# A nanobody against phosphoenolpyruvate--glycerone phosphotransferase

Our target is phosphoenolpyruvate--glycerone phosphotransferase from Staphylococcaceae.

Target sequence: MTNIVIISHSKEIAEGTKALLNQMAGDVNVIVQGGVDGKIGTSYDHIQELINELTDDALCFYDIGSAEMNLDLAIEMYEGDQRIEKVQAPIVEGSFTAAVQLSVGSSIEQTLGELNKTFG

Starting nanobody, numbered sequentially along the chain: EVQLVESGGRLVRTGGSLRLSCAASGFTSSIKNVGWFRQAPGKEREVVAAVDFDSGDIWHADFVKGRFTISRDNAKNTVYLQMNSLKPEDTAVYYCAARLRLQHYSGRYSNAYWGQGTQVTVSS

This is the structural model for those sequences.
């Protein structure tokens, strides 16, 4: 199953979004990374580790500033075989839309199509 | 499309300084962020520093923090890497890469545009 990846400046935003998706969209794979040492920010190293450990394709959502930049850097350095897509959509609303699509068996292409139609 | 050209790499002594330039041309208004990367012979490529063009946020890898500074000259579409207190471990080919704003989802990997690289050699 395609992974939903949540990258946020805030650990609380990342974890809260995961909790929301798991409760509202059922059995979807949500992986999160937020904050640095309990503070606001993003860690390139932790994002890189997350991305390098993927065993399925991923749709990645992010909030602001260095979250997107550090995600971009990690994707650029990625040498594995999984399809990793950065999604330009609001972090909560977009990831929820993706979770609903994946939960009903939509493909990554169908999910990206719906995201683009809704938030594009 | 975007084209990137690095310059400024040369041989310097330990403790020396260099400034690398990454000049962008083409559809430069579409650039979202630029990163500096390096690769030493027989080693994996690693990210050194980056700047986000919209927010102005800057990031530096821990191994260069306090020594290297990324900066941007908007008027010249150029991103710089000021490298101070150079060590032999900094010897590598340095590349810049630009990532463009998404218009919609993309396929595999990104639409990053890479420069050809510039050699930095730090002697003992």
């Amino acid at each position: 199953m395609t992974n939903i990846v949540i990258i946020s400046h805030s650990k609380e935003i990342a974890e809260g979004t995961k909790a929301l998706l798991n409760q509202m969209a059922g059995d979807v794979n949500v992986i999160v990374q937020g904050g640095v040492d309990g503070k606001i920010g993003t860690s390139y190293d932790h994002i890189q580790e997350l991305i390098n450990e993927l065993t399925d394709d991923a749709l990645c959502f992010y909030d602001i500033g260095s979250a997107e930049m550090n995600l971009d850097l990690a994707i650029e350095m990625y040498e594995g075989d999984q399809r990793i897509e950065k999604v330009q959509a609001p972090i909560v609303e977009g990831s929820f839309t993706a979770a609903v699509q994946l939960s009903v068996g939509s493909s990554i292409e169908q999910t990206l199509g719906e995201l683009n139609k809704t938030f594009g | 499309e975007v084209q990137l050209v690095e310059s400024g790499g040369r041989l310097v002594r330990t403790g020396g300084s260099l400034r690398l330039s990454c000049a962008a041309s083409g559809f430069t208004s579409s650039i979202k962020n630029v990163g500096w990367f390096r690769q030493a012979p027989g080693k994996e490529r690693e990210v050194v520093a980056a700047v986000d063009f919209d927010s102005g946020d800057i990031w530096h890898a821990d191994f260069v923090k306090g020594r290297f500074t990324i900066s941007r000259d908007n008027a010249k579409n150029t991103v710089y890497l000021q490298m101070n207190s150079l060590k032999p471990e900094d010897t590598a080919v340095y590349y810049c890469a630009a990532r463009l704003r998404l218009q919609h989802y993309s396929g595999r990997y990104s639409n990053a545009y890479w420069g050809q690289g510039t050699q930095v050699t730090v002697s003992s």

Every structure and every effect on binding here is a computed prediction, not a measurement.

## The CDR3 and CDR2 loops

We begin with two replacements in the binder's CDR3, Ser106 to Asp and Gly107 to Glu. The pair comes out level in the prediction, so the starting design remains the current lead. Position 106 has no lasting partner before or after, and position 107 only grazes the target's Glu85 either way. The binder's His104 gains a hydrogen bond to target Asn116, with no net benefit.

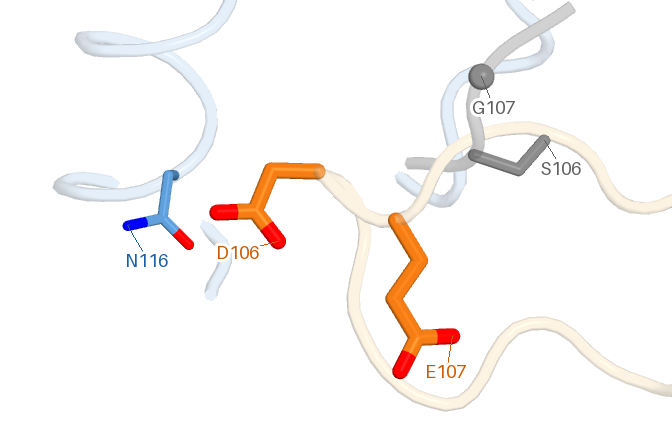
Ser106 to Asp and Gly107 to Glu, overlaid in the new pose, with old side chains gray, new ones orange and target Asn116 blue. In every panel, a dashed line is a polar contact in that particular model; the text counts only contacts that most of the models share.

Over in CDR2, Asp52 to Trp lands far behind in the prediction. The aspartate rests against the target's Met69, whereas the tryptophan variant cannot be placed reliably on the target. A plausible reading is that the bulky indole does not fit where a short side chain does.

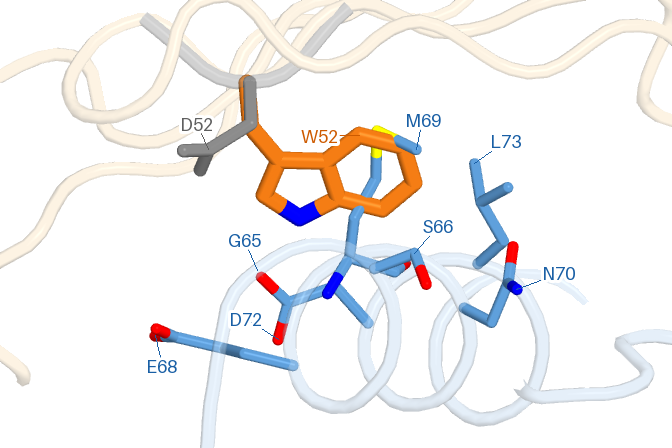
Asp52 to Trp, laid onto the earlier pose, with target residues including Ser66, Met69 and Asp72.

Close by we have Ala50 to Met, which the prediction puts far behind the current lead. The alanine's methyl group sits against target Met69 and Leu73, and with methionine no dependable arrangement emerges. Both side chains are hydrophobic, so the likely trouble is a lack of room against this target helix.

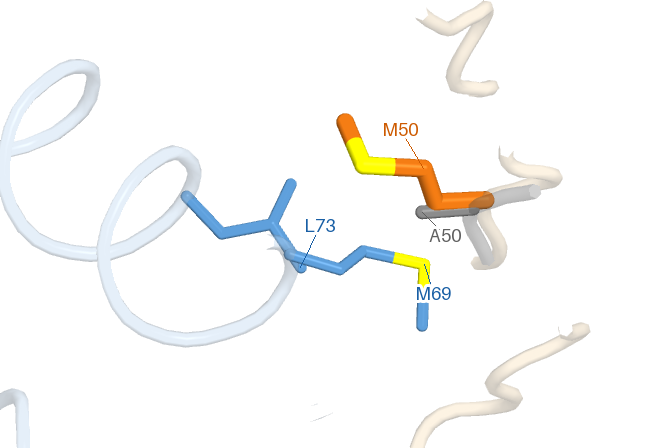
Ala50 to Met, with target Met69 and Leu73.

Back in CDR3, Ser106 to Gly finishes about even and is not kept. Where serine has no regular partner, glycine brushes the target's Glu85, Lys86 and Leu112. The serine side chain seems to contribute little in this design.

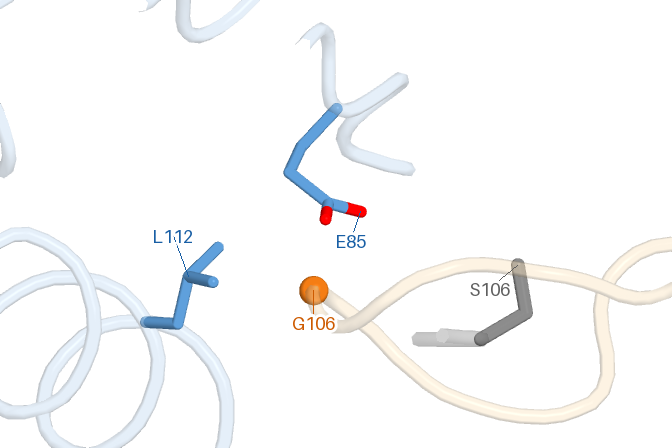
Ser106 to Gly, overlaid in the new pose, with target Glu85 and Leu112.

What about Ser106 to Lys? It comes out behind in the prediction. There is no stable serine contact to lose, and the variant's placement is uncertain, so contacts do not explain the result. Perhaps this part of the loop accommodates short side chains more easily than long ones.

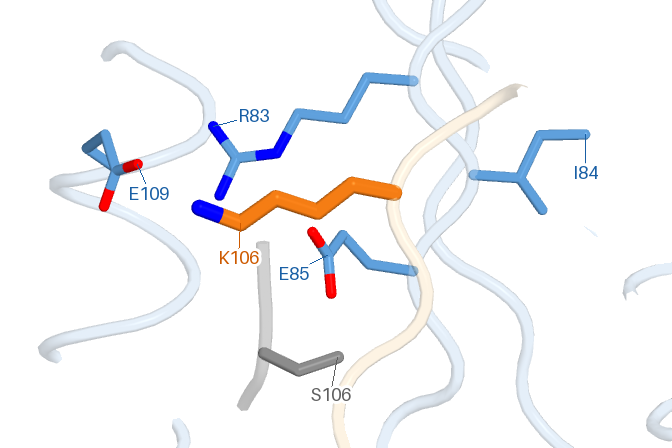
Ser106 to Lys, laid onto the earlier pose, with target Arg83, Ile84, Glu85 and Glu109.

The next trial, Arg99 to Lys in CDR3, falls behind the current lead. Arginine lies against target Asp72 and forms a salt bridge with target Glu76. Lysine keeps the positive charge, yet yields no trustworthy complex. Charge alone is apparently not enough, and arginine's broad, flat end may matter.

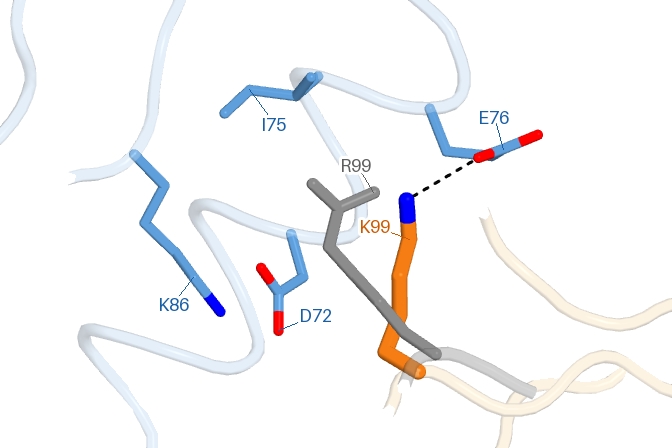
Arg99 to Lys, with target Asp72, Ile75, Glu76 and Lys86.

With Asp57 to Ala in CDR2, the design drops far behind in the prediction. Aspartate hydrogen-bonds to the backbone of the target's Ser66. A methyl group cannot do that, and the variant finds no clear seat on the target. This suggests that the bond helps hold CDR2 in position.

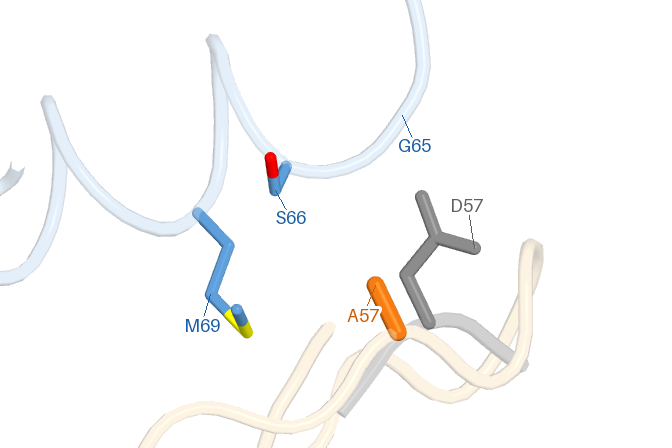
Asp57 to Ala, with target Gly65, Ser66 and Met69.

Now take two CDR3 replacements together, Arg99 to Asn and Tyr109 to Leu. They come out far behind. Asparagine is short and neutral, so it cannot reproduce the salt bridge to target Glu76, while the outgoing tyrosine only skims target Ile75 and Ile84. The new complex is too uncertain to read, and we cannot divide the blame.

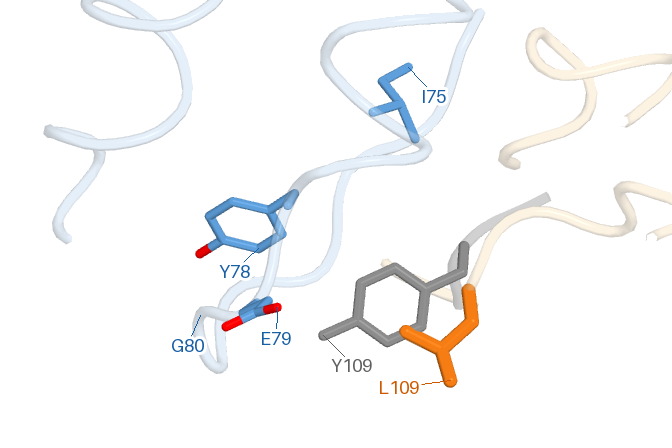
Tyr109 to Leu, laid onto the earlier pose, with target Ile75, Tyr78, Glu79 and Gly80.

## Around the target's Tyr44

In CDR2, Trp59 to Tyr comes out ahead in the prediction and becomes the current lead. Both rings lie against the target's Tyr44 and Leu73, an aromatic and aliphatic patch suited to a flat side chain. The partners are unchanged, so they do not explain the gain. The smaller ring may simply fit more comfortably.

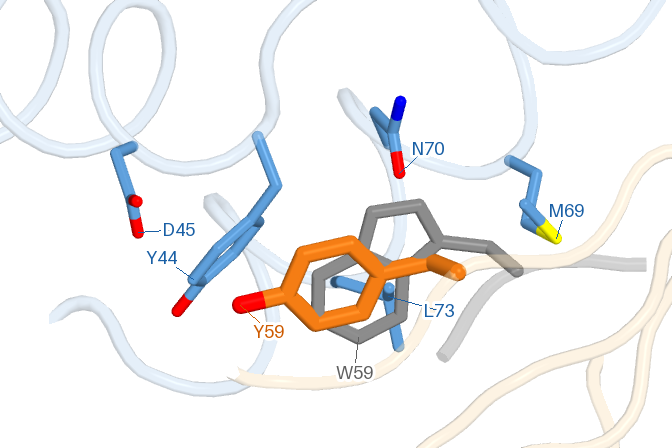
Trp59 to Tyr, with target residues including Tyr44, Asp45 and Leu73.

From that design, we pair Tyr59 to Gly with Tyr109 to His, and the result trails in the prediction. Glycine gives up the packing on target Tyr44 and Leu73 and only just reaches Met69. Histidine loses the faint touch of binder Tyr109 on target Ile84 and Glu85.

Elsewhere, the binder's Lys32, Phe37 and Asp52 lose packing, although its Asp62 gains contact with target Asp45. The missing ring at position 59 is the likelier cause, but this trial does not isolate it.

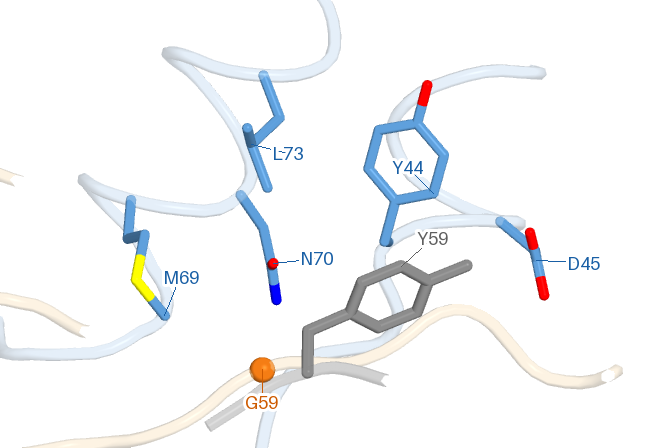
Tyr59 to Gly, with target residues including Tyr44, Met69 and Leu73.

## CDR3 and the target's strand and C-terminal helix

Tyr105 to Val, in CDR3, moves ahead in the prediction and is carried forward along with Tyr59. Tyrosine at 105 lies across the target's Gln88, Ala89, Phe119 and Gly120. Valine instead nestles against target Leu115, Asn116 and Phe119, and its backbone hydrogen-bonds to the backbone of Gln88. Beta-branched residues favor an extended chain, which may help the loop line up with the target while the side chain meets the helix.

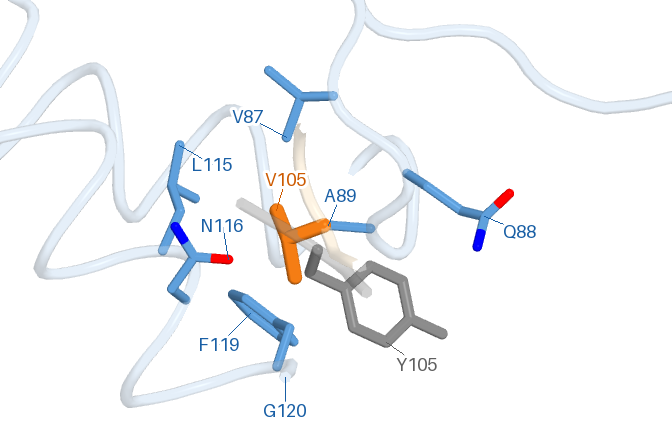
Tyr105 to Val, with target residues including Gln88, Leu115, Asn116 and Phe119.

In the same loop, Leu102 to Asn roughly ties with the current lead, so leucine stays. Leucine leans on target Lys86 and Gln88, while asparagine hardly reaches Gln88. Among other shifts, the binder's Val105 loses its backbone bond, but its Tyr59 and His104 gain hydrogen bonds to target Asp45 and Glu85, respectively. The gains and losses may cancel.

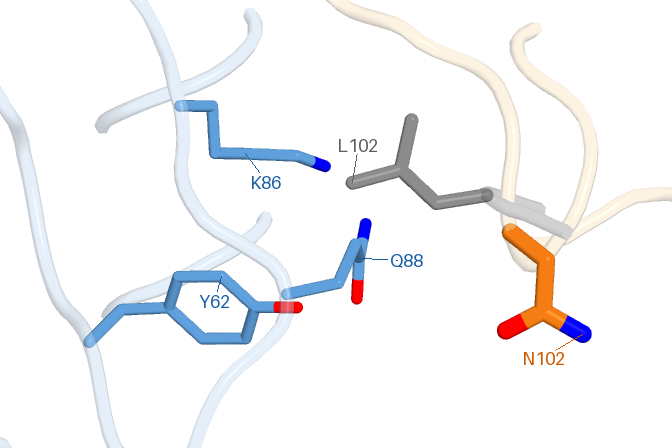
Leu102 to Asn, with target Tyr62, Lys86 and Gln88.

Next come Arg99 to Trp and Val105 to Ile. Together they come out ahead in the prediction, and both enter the current lead. Tryptophan gives up the salt bridge but spreads over the target's Asp72, Leu73 and Glu76. Isoleucine keeps valine's contacts and adds target Val87.

The binder's Gly107 also gains a backbone bond with target Lys86, while its Phe37 loses contact with target Glu76. Broader packing could explain the gain, though neither replacement can claim it alone. We do learn that position 99 can do without a positive charge in this setting.

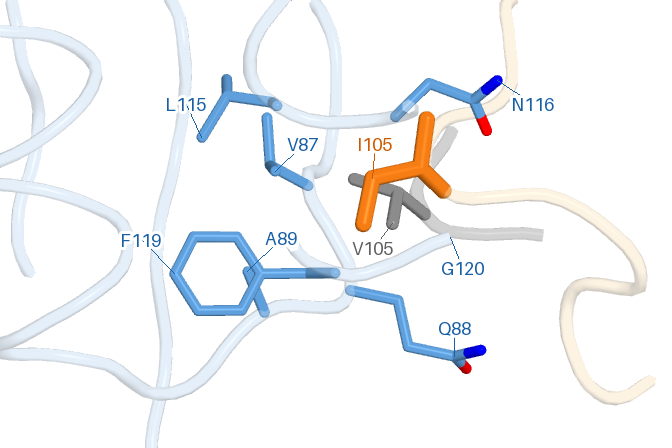
Val105 to Ile, with target residues including Val87, Gln88, Leu115 and Phe119.

Further along CDR3, Tyr109 to Ala leaves the prediction about where it is and is not retained. The tyrosine has no consistent partner in the current lead, whereas alanine settles against target Ile75 and Lys86. Meanwhile, binder Ser106 loses a hydrogen bond that it makes to target Glu85 in the current lead, possibly offsetting the new packing.

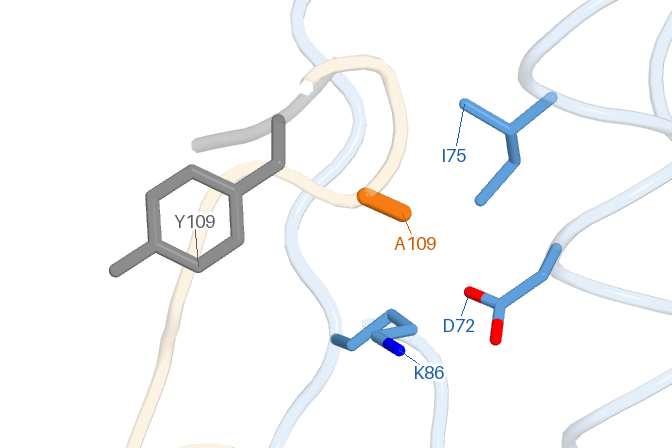
Tyr109 to Ala, with target Asp72, Ile75 and Lys86.

## Around the target's Ser66 and Met69

This trial combines Asn33 to Phe in CDR1 with Ser106 to Gln in CDR3, and it ends up behind in the prediction. Asparagine touches target Met69 and hydrogen-bonds to Asp72. Phenylalanine covers both, plus Leu73, but cannot make that bond, and glutamine drops serine's bond to target Glu85.

The binder's Ala50 and Asp52 also lose packing and its Ile105 loses the backbone bond, although its Tyr59 gains a bond to target Asp45. The added hydrophobic contact seems not to repay these losses, and either replacement could be responsible.

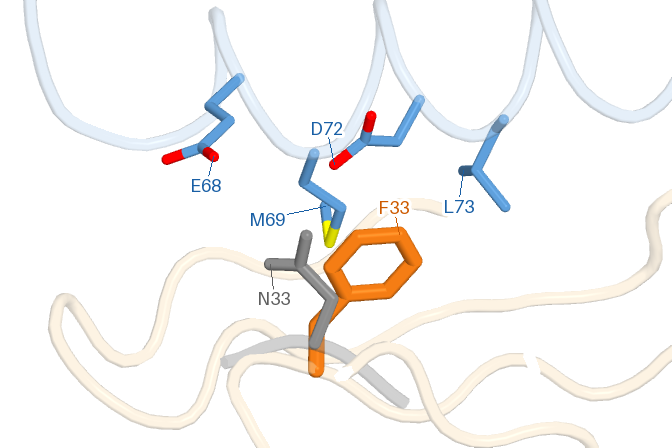
Asn33 to Phe, with target Glu68, Met69, Asp72 and Leu73.

In CDR2, Asp57 to His comes out far behind the current lead. Aspartate here hydrogen-bonds to both the target's His9 and the backbone of its Ser66. Histidine rests on target Ser66 and Met69 but makes neither bond, and binder Ser106 also lets go of target Glu85. Taken with the alanine result, this points to a need for a compact hydrogen-bond acceptor that packing cannot replace.

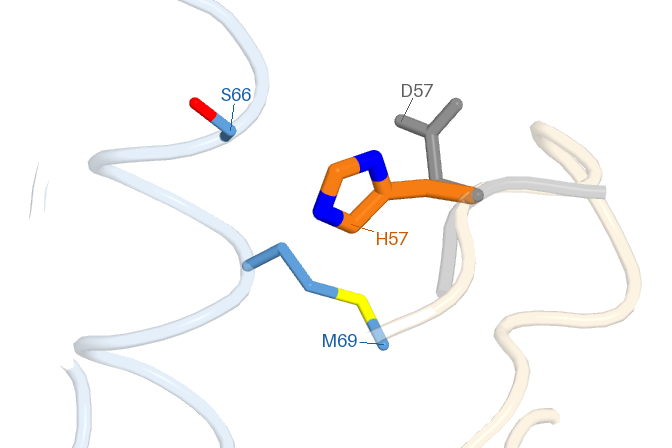
Asp57 to His, overlaid in the new pose, with target Ser66 and Met69.

## The whole interface

The best design overall carries Trp59 to Tyr, Arg99 to Trp and Tyr105 to Ile, the last by way of valine. It comes out far ahead of the start in the prediction, and its interface is modelled with confidence.

Final sequence: EVQLVESGGRLVRTGGSLRLSCAASGFTSSIKNVGWFRQAPGKEREVVAAVDFDSGDIYHADFVKGRFTISRDNAKNTVYLQMNSLKPEDTAVYYCAAWLRLQHISGRYSNAYWGQGTQVTVSS

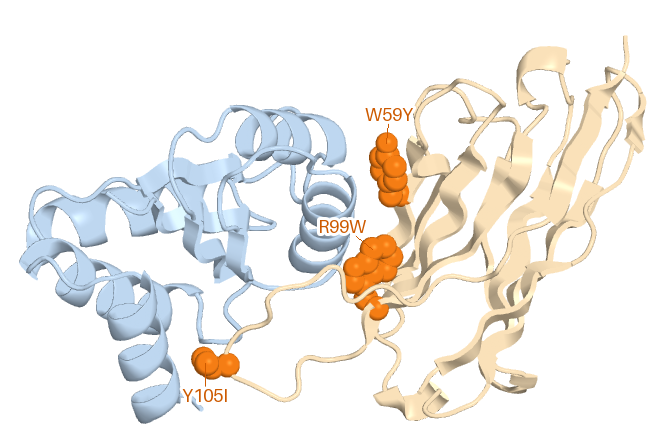
The final complex, with the target pale blue, the binder pale orange and side chains that differ from the start as orange spheres.

So what does this target want from a binder? Along its helix from Ser66 to Met77, the predictions favor a close fit held by polar contacts. On the binder, that means aspartate at 57, small residues at 50 and 52, and tyrosine at 59 against target Tyr44. The best design also keeps Lys32 and Asn33 facing target Glu68 and Asp72, with hydrophobic framework residues Phe37 and Val47 covering target Leu73 and Met77.

In CDR3, the predictions favor a beta-branched hydrophobic residue at 105, with the loop's backbone bonded to target Lys86 and Gln88. They also favor tryptophan at 99, although we see it only alongside Ile105. Binder positions 102, 107 and 109 look more forgiving.

What the predictions advise against is bulk at 50 or 52, losing the carboxylate at 57, and lysine at 99 or 106. The paired trials add more tentative warnings about removing the ring at 59, shortening 99 to asparagine, and trading away the hydrogen bonds at 33 and 106.